Substitutions in a minibinder against a cyanobacterial helix-turn-helix protein

The surface this binder covers lies mostly on helices in the C-terminal half of the target, a helix-turn-helix domain protein from Cyanobacteriota. All structures and effects on binding here are computed, reflecting a model's assessment of the interface rather than any measurement.

Target sequence: MSKTFGKRIREARQYKGFSQRDLAALVKVDYTYLSKLENDRAEYPPKEEIIQSLAHHLDLDAYELRDLAGRIAPEDAKVVQELVKTYPKQMPVLFRQMRDNPELAQKFIREATQAESEEE

Starting binder, 86 residues: MVNKEELIEFLRILVKAESNPKLAIAVGRAAVRVLKENGILKDIDDEKPDEKQARAFISMNRLLVKELSGLSDKELKELVKKLKSE

Structure prediction before any mutation:
């Protein structure tokens, strides 16, 4: 997909006939921040409530906007919780060990790179 | 020490694995193998985790990359966004 978060927002805003100032007022954000979002120059991704407000007022899919903004969807967070439930002893240990042991993390990263090279 | 170049490459693999179940499973198996070989995990079956479990593991590894790299939430999200567009 070649469409960016900013391009998607701008196209929808223009289709609805909103000015950037109109949309900023509807979403309750600073005009300058909205302009940066539309030009893909915002220094930080929009908060979840802003994503949902944009989706609502622009009649867009919140999941699409969230993915374009690079945020982790609530469903992905739930999947992490399921993994912890499946491997209750291993996942906390794994995360802590790799965080606290750079050499172990290096071994894992190299193994993952090799695994990618072997898969198509 | 894990350098930035290695972390970016690892992150690229994780992003690719989100849409590639075979790769996601292979990455998950590599993690278990490394932990077993270093005596951290014992008595773990080498069987592949199912696709849902592999995806959750991939998401957790993105958090690990953030911790090791020192990247902010913003920087990590921008990097992931860039890698998804490739």
């Amino acid at each position: 997909m070649s469409k960016t978060f900013g391009k998607r927002i701008r196209e929808a805003r223009q289709y609805k006939g909103f000015s950037q100032r109109d949309l900023a007022a509807l979403v309750k954000v600073d005009y300058t921040y909205l302009s940066k979002l539309e030009n893909d120059r915002a220094e930080y991704p929009p908060k979840e409530e802003i994503i949902q407000s944009l989706a609502h007022h622009l009649d867009l899919d919140a999941y699409e906007l969230r993915d374009l903004a690079g945020r982790i969807a609530p469903e992905d967070a739930k999947v992490v919780q399921e993994l912890v439930k499946t491997y209750p002893k291993q996942m906390p240990v794994l995360f802590r060990q790799m965080r606290d042991n750079p050499e172990l993390a290096q071994k894992f990263i190299r193994e993952a790179t090799q695994a990618e090279s072997e898969e198509e | 020490m894990v350098n930035k170049e290695e972390l970016i490459e690892f992150l690229r693999i994780l992003v690719k694995a989100e849409s590639n179940p075979k790769l996601a499973i292979a990455v998950g198996r590599a993690a278990v193998r490394v932990l077993k070989e270093n005596g951290i995990l014992k008595d773990i079956d080498d069987e592949k985790p199912d696709e849902k479990q592999a995806r959750a593991f991939i998401s957790m590894n993105r958090l690990l990359v953030k911790e090791l790299s020192g990247l902010s939430d913003k920087e990590l999200k921008e990097l992931v966004k860039k890698l998804k567009s490739e």

Each candidate is made from, and compared with, the best design so far, called the template. Substitutions are always in the binder. At the outset, the model cannot place the binder reliably on the target.

1. Phe10 to Arg, Pro49 to Val, Lys74 to Glu and Lys82 to Arg leave predicted binding essentially unchanged. The substitutions fall in helix 1, a loop and helix 4. Neither design docks convincingly, so there are no contacts to compare, and the starting sequence remains the template.

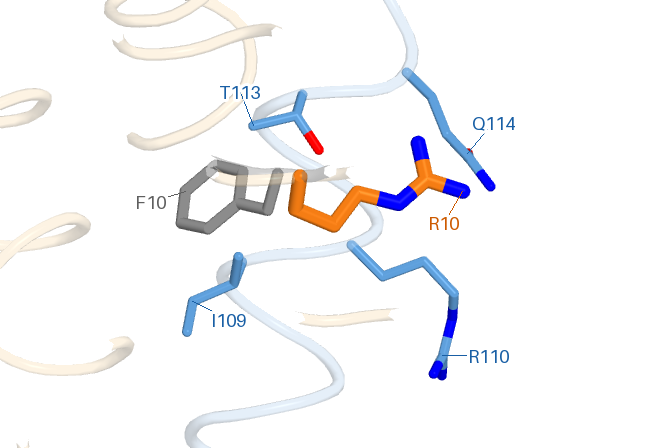
Phe10 to Arg near target Ile109, Arg110, Thr113 and Gln114, with the old side chain gray, the new one orange and target residues blue. Dashes in these pictures mark polar contacts in a single prediction; the description keeps to bonds found in a majority of the models.

2. Lys16 to Tyr in helix 1, with Leu68 to Val in helix 3, is computed to be unfavorable. Valine suits a helix less well than leucine, but with both placements uncertain, contacts cannot explain the result. Neither substitution is kept.

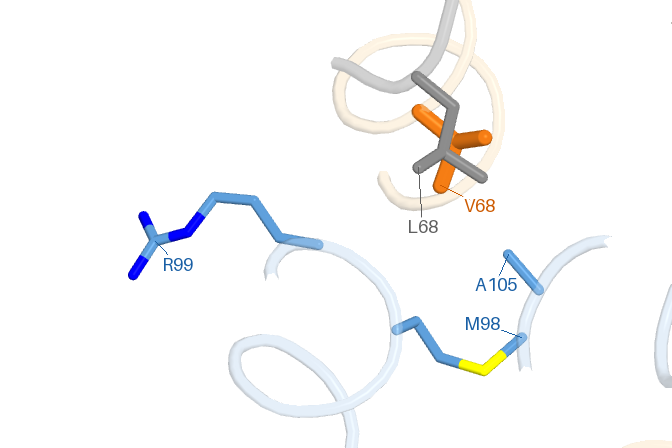
Leu68 to Val, with target Met98, Arg99 and Ala105.

3. With Phe10 to Trp, Asn38 to Ser and Ala56 to Leu, the candidate comes out ahead in the prediction. A defined interface now appears. Trp10 in helix 1 rests against target Met98, Phe108 and Ile109, Leu56 in helix 3 meets target Glu82 and Leu83, and Ser38 in helix 2 grazes target Leu104. The larger nonpolar side chains plausibly anchor separate parts of the surface, though their contributions cannot be separated. All three enter the template.

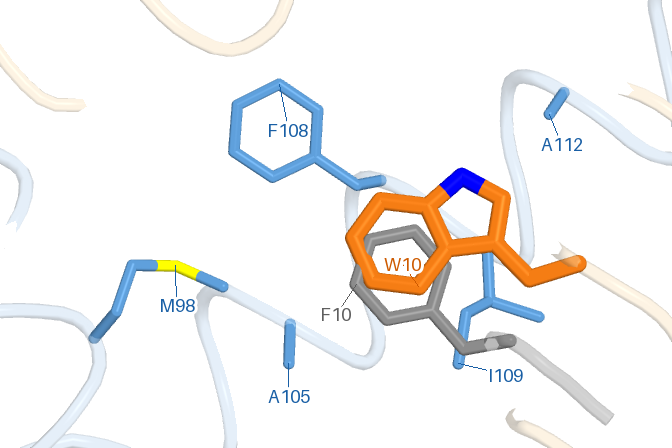
Phe10 to Trp, with target Met98, Ala105, Phe108, Ile109 and Ala112.

4. Glu9 to Gln, Val34 to Ile and Asn61 to His sharply reduce predicted binding. In the template, Glu9 lies near the like-charged target Glu116, so neutralizing it looks harmless. Val34, however, fits against target Lys107, Phe108 and Glu111, and Asn61 brushes the same Phe108. Extra bulk around that ring may be why the binder loses its defined placement. The template stands.

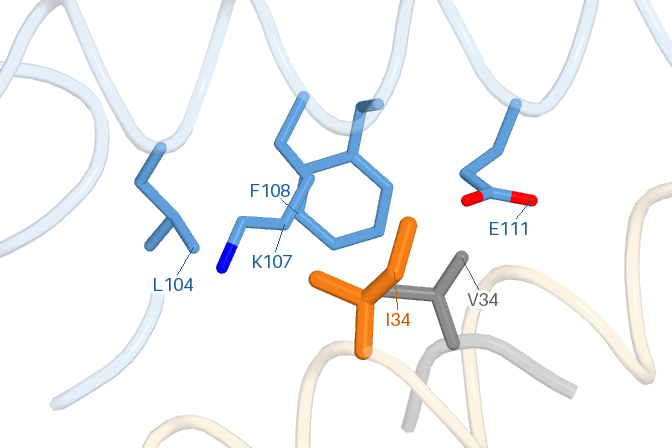
Val34 to Ile, with target Leu104, Lys107, Phe108 and Glu111.

5. Leu35 to Asn, Phe57 to Val, Leu68 to Met and Lys74 to Arg are together computed to be strongly unfavorable. Leu35 in helix 2 had covered target Leu94 and Phe108, and Phe57 in helix 3 had leaned on target Tyr87. A polar amide and a small valine would probably leave those surfaces poorly covered. Leu68 and Lys74 had only marginal contacts. The docking becomes uncertain, and nothing is retained.

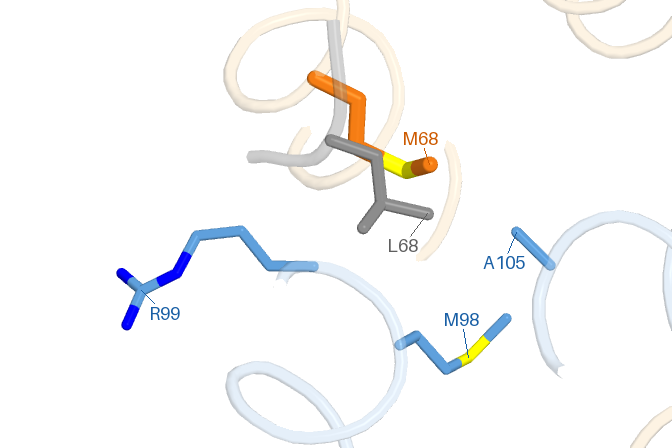
Leu68 to Met, with target Met98, Arg99 and Ala105.

6. The candidate carrying Val2 to His, Leu35 to Phe, Lys66 to Leu and Glu67 to Ile falls far behind in the prediction. It gives up the salt bridges from Lys66 to target Asp76 and from Glu67 to target Arg71, along with Lys66's hydrogen bond to the Arg71 backbone. Rings also replace Val2, beside target Ala105 and Gln106, and Leu35, where phenylalanine may fit badly despite being nonpolar. Any of these could unsettle the complex, and all are discarded.

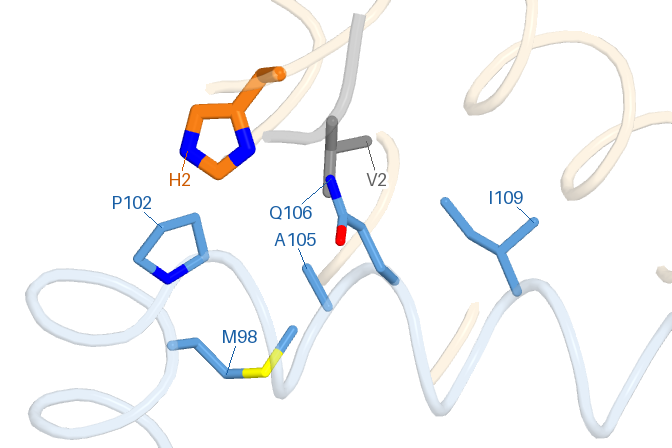
Val2 to His, with target Met98, Pro102, Ala105, Gln106 and Ile109.

7. Predicted binding drops steeply with Val34 to Ile, Leu35 to Arg and Leu41 to Phe. Arginine brings a charge to the position facing target Leu94 and Phe108, where burial would likely be costly. The loop residue Leu41 had touched target Tyr87 and Gln90, and Ile34 is again suspect, though never tested alone. No reliable arrangement emerges, so the template stays.

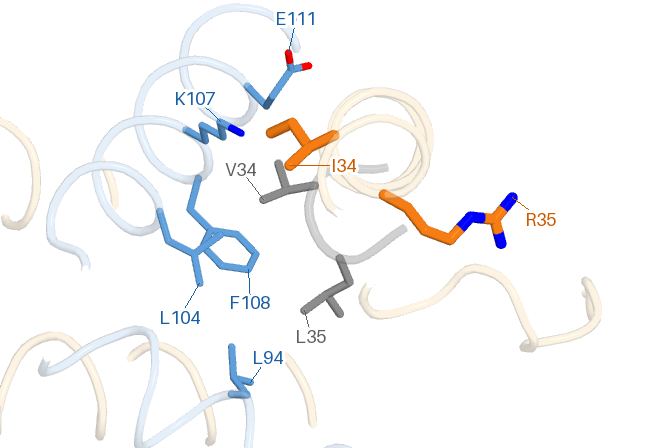
Val34 to Ile and Leu35 to Arg, with target Leu94, Leu104, Lys107, Phe108 and Glu111.

8. Asp50 to Glu, Ile58 to Val, Glu67 to Met and Lys74 to Gly improve predicted binding. Position 67 in helix 3 trades its salt bridge with target Arg71 for packing against target Phe95, Met98 and Arg99, and nearby Leu64 gains contact with target Phe108. Positions 50 and 58 stay clear of the target, while position 74 loses a glancing contact with target Tyr63. Extended hydrophobic packing is the likeliest explanation, and all four are carried forward.

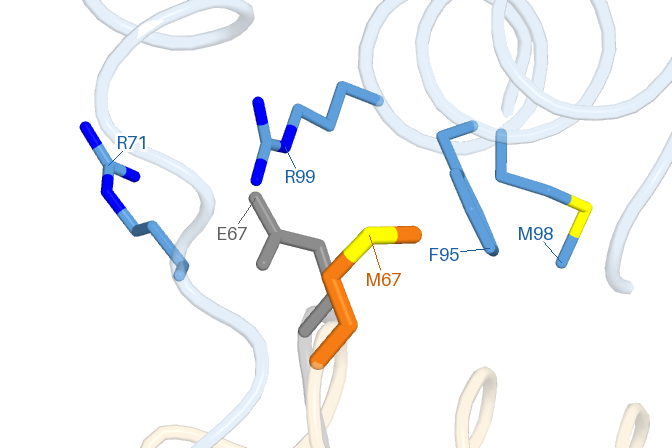
Glu67 to Met, with target Arg71, Phe95, Met98 and Arg99.

9. Arg12 to Leu with Leu64 to Lys is computed to be highly unfavorable. Arg12 in helix 1 had formed a salt bridge with target Glu116, and Leu64 had nestled among target Phe95, Met98 and Phe108. The pair removes a charge where it has a partner and adds one amid nonpolar groups. Either could explain the loss of a defined complex, and neither is kept.

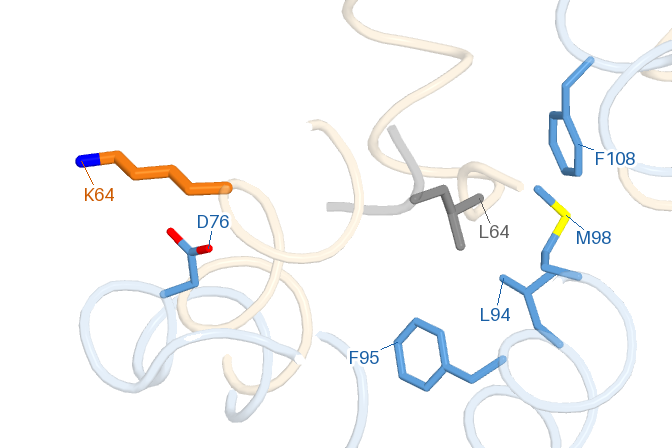
Leu64 to Lys, with target Asp76, Leu94, Phe95, Met98 and Phe108.

10. Val2 to Ile, Ile13 to Leu and Ala26 to Gln put the candidate far behind in the prediction. In the template, Val2 touches target Ala105, Ile13 lies along target Ala112, Thr113 and Glu116, and Ala26 in helix 2 meets target Glu119. The first two substitutions are conservative, so glutamine crowding an alanine-sized space is a reasonable guess, although leucine's different branching could also matter. The placement becomes unreliable, and the template is retained.

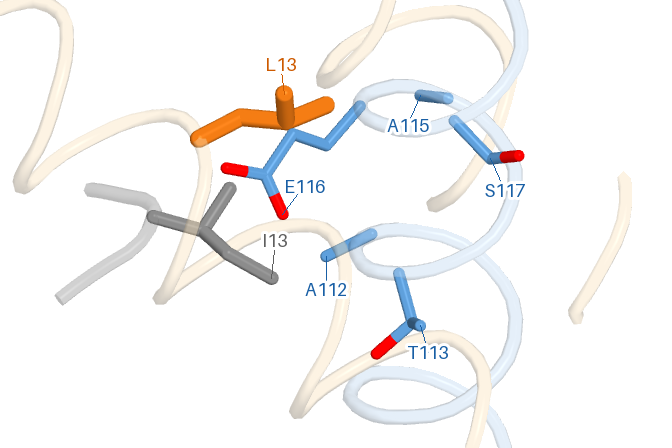
Ile13 to Leu, with target Ala112, Thr113, Ala115, Glu116 and Ser117.

11. For Val27 to Arg, Ala30 to Met, Leu35 to Glu and Ile44 to Val, predicted binding is greatly reduced. Helix 2 gains long side chains where Val27 skimmed target Ala115 and Ala30 met target Glu111, plus a carboxylate where Leu35 covered target Leu94 and Phe108. Crowding and a buried charge could both prevent docking. The loop residue Ile44 had no persistent contact. The set is dropped.

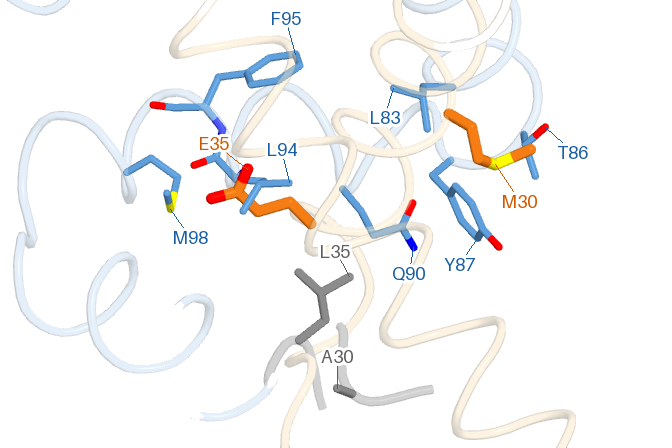
Ala30 to Met and Leu35 to Glu, with target Leu83, Thr86, Tyr87, Gln90, Leu94, Phe95 and Met98.

12. Ile44 to Val, now paired with Lys77 to His, is computed to be favorable. Val44 still makes no lasting contact, but His77 in helix 4 lies against target Tyr63, which the lysine did not engage. Binder Ile40 also picks up target Gln97. Ring-to-ring packing may extend the interface, or the loop may settle differently. Both substitutions join the template, suggesting Val44 was not the main trouble in candidate 11.

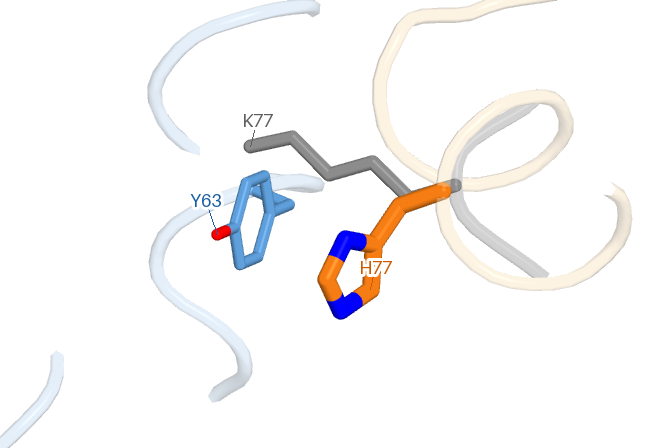
Lys77 to His, with target Tyr63.

13. Ser59 to Asn, Leu64 to Met and Lys66 to Pro, all in helix 3, lower predicted binding severely. Ser59 had touched target Val79, Leu64 had contacted target Leu94, Phe95, Met98 and Phe108, and Lys66 had paired with target Asp76. Proline removes that salt bridge and tends to break helices, so it is the leading suspect for the lost placement, and methionine cannot be judged separately. The template is unchanged.

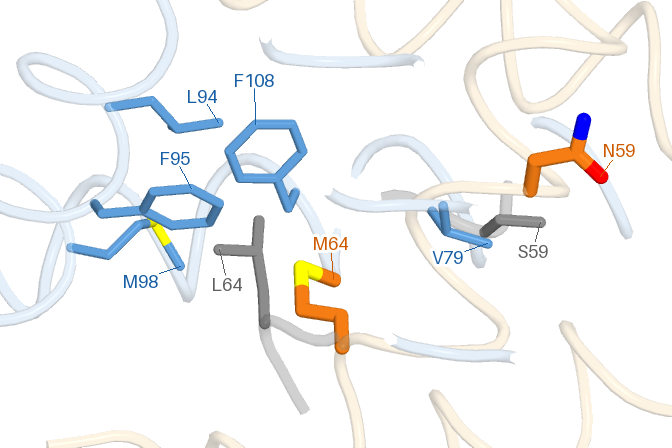
Leu64 to Met and Ser59 to Asn, with target Val79, Leu94, Phe95, Met98 and Phe108.

14. Combining Ala26 to Gln, Ser38 to Asn, Met60 to Asn and Asp73 to Trp leaves the candidate far behind in the prediction. Met60 in helix 3 had reached target Leu83, Met91, Leu94 and Phe108, a nonpolar cluster that a short amide would probably fill poorly. Gln26 may again crowd target Glu119, while Ser38 had only slight contact. Removing Asp73 from near target Asp67 and Asp76 could ease repulsion, but the docking is too uncertain to tell. None is adopted.

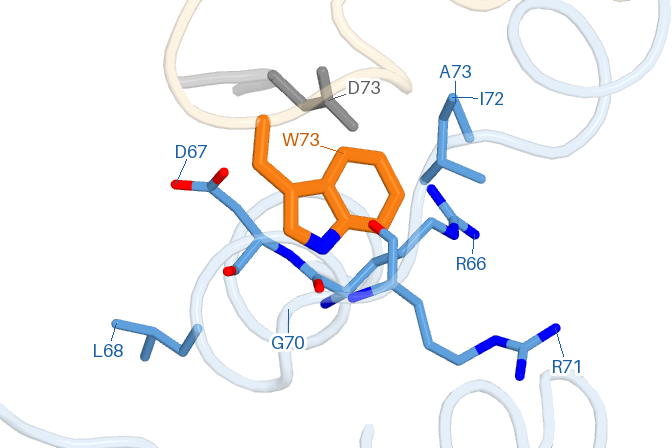
Asp73 to Trp, with target Arg66, Asp67, Leu68, Gly70, Arg71, Ile72 and Ala73.

15. Predicted binding is improved by Val2 to Pro, Asp43 to Glu, Asn61 to Gln and Leu76 to Phe. Pro2, ahead of helix 1, keeps valine's contacts with target Ala105 and Ile109, and binder Glu6 gains a hydrogen bond to target Gln106. Gln61 now packs against target Phe108, which asparagine scarcely reached. Positions 43 and 76 remain off the interface. A stiffer N terminus and glutamine's flexible reach may both help, and all four go into the template.

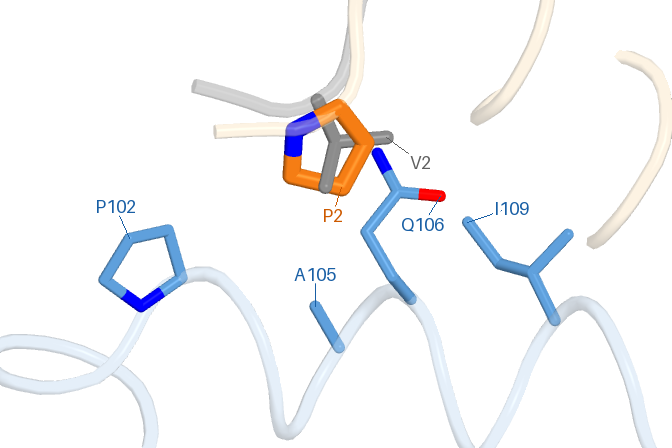
Val2 to Pro, with target Pro102, Ala105, Gln106 and Ile109.

16. Glu6 to Gln with Met67 to Phe makes no appreciable difference to predicted binding. Gln6 preserves the hydrogen bond to target Gln106, which apparently needs no charge. Phe67 contacts target Phe95 and Arg99, whereas methionine in this template contacts target Met98, so one packing arrangement seems to replace another of similar value. The template is kept.

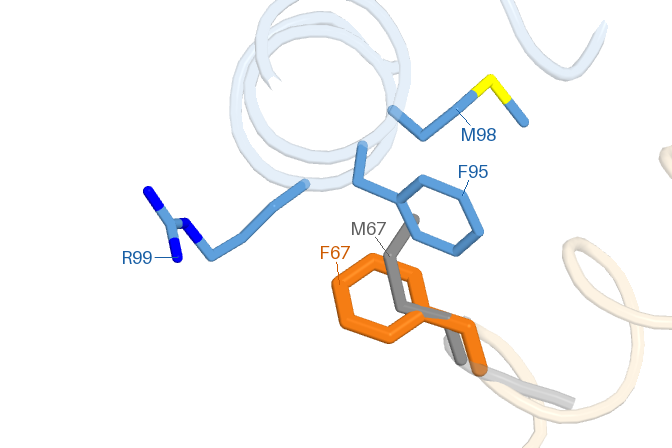
Met67 to Phe, with target Phe95, Met98 and Arg99.

The best design is candidate 15, which accumulates the substitutions of candidates 3, 8, 12 and 15. It comes out far ahead of the start in the prediction, with a confidently modelled interface.

Final binder: MPNKEELIEWLRILVKAESNPKLAIAVGRAAVRVLKESGILKEVDDEKPEEKQARLFVSMQRLLVKMLSGLSDGEFHELVKKLKSE

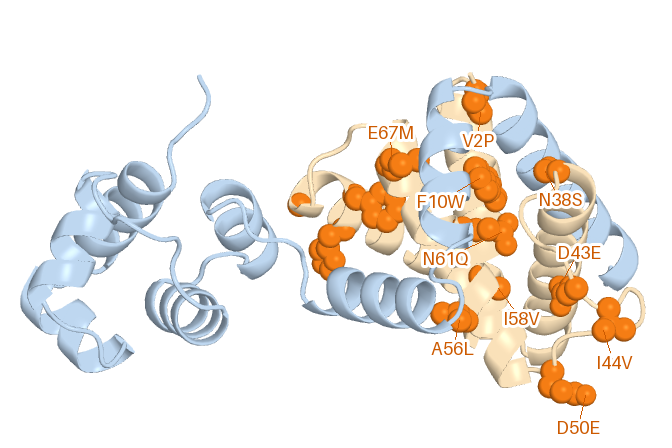
The final complex, with the target pale blue, the binder pale orange and side chains that differ from the start as orange spheres.

The predictions favor a binder that covers the target's hydrophobic patch around Leu94, Phe95, Met98, Phe108 and Ile109. That means a large aromatic at binder position 10, nonpolar side chains like Leu35, Met60 and Leu64, and methionine or phenylalanine at 67. Binder Leu56 extends the cover to target Leu83, Leu41 and Phe57 to target Tyr87, and His77 to target Tyr63, while Pro2 and Gln61 fit the patch's edges.

Around this core, the favored design pairs binder Arg12 and Lys16 with target Glu116, Arg33 with target Glu111, and Lys66 with target Asp76. The predictions argue against polar or charged residues at binder positions 35, 60 and 64, extra bulk at 26, 30, 34 and 35, and proline within helix 3. Since every candidate changes several residues at once, these preferences remain inferences from combinations.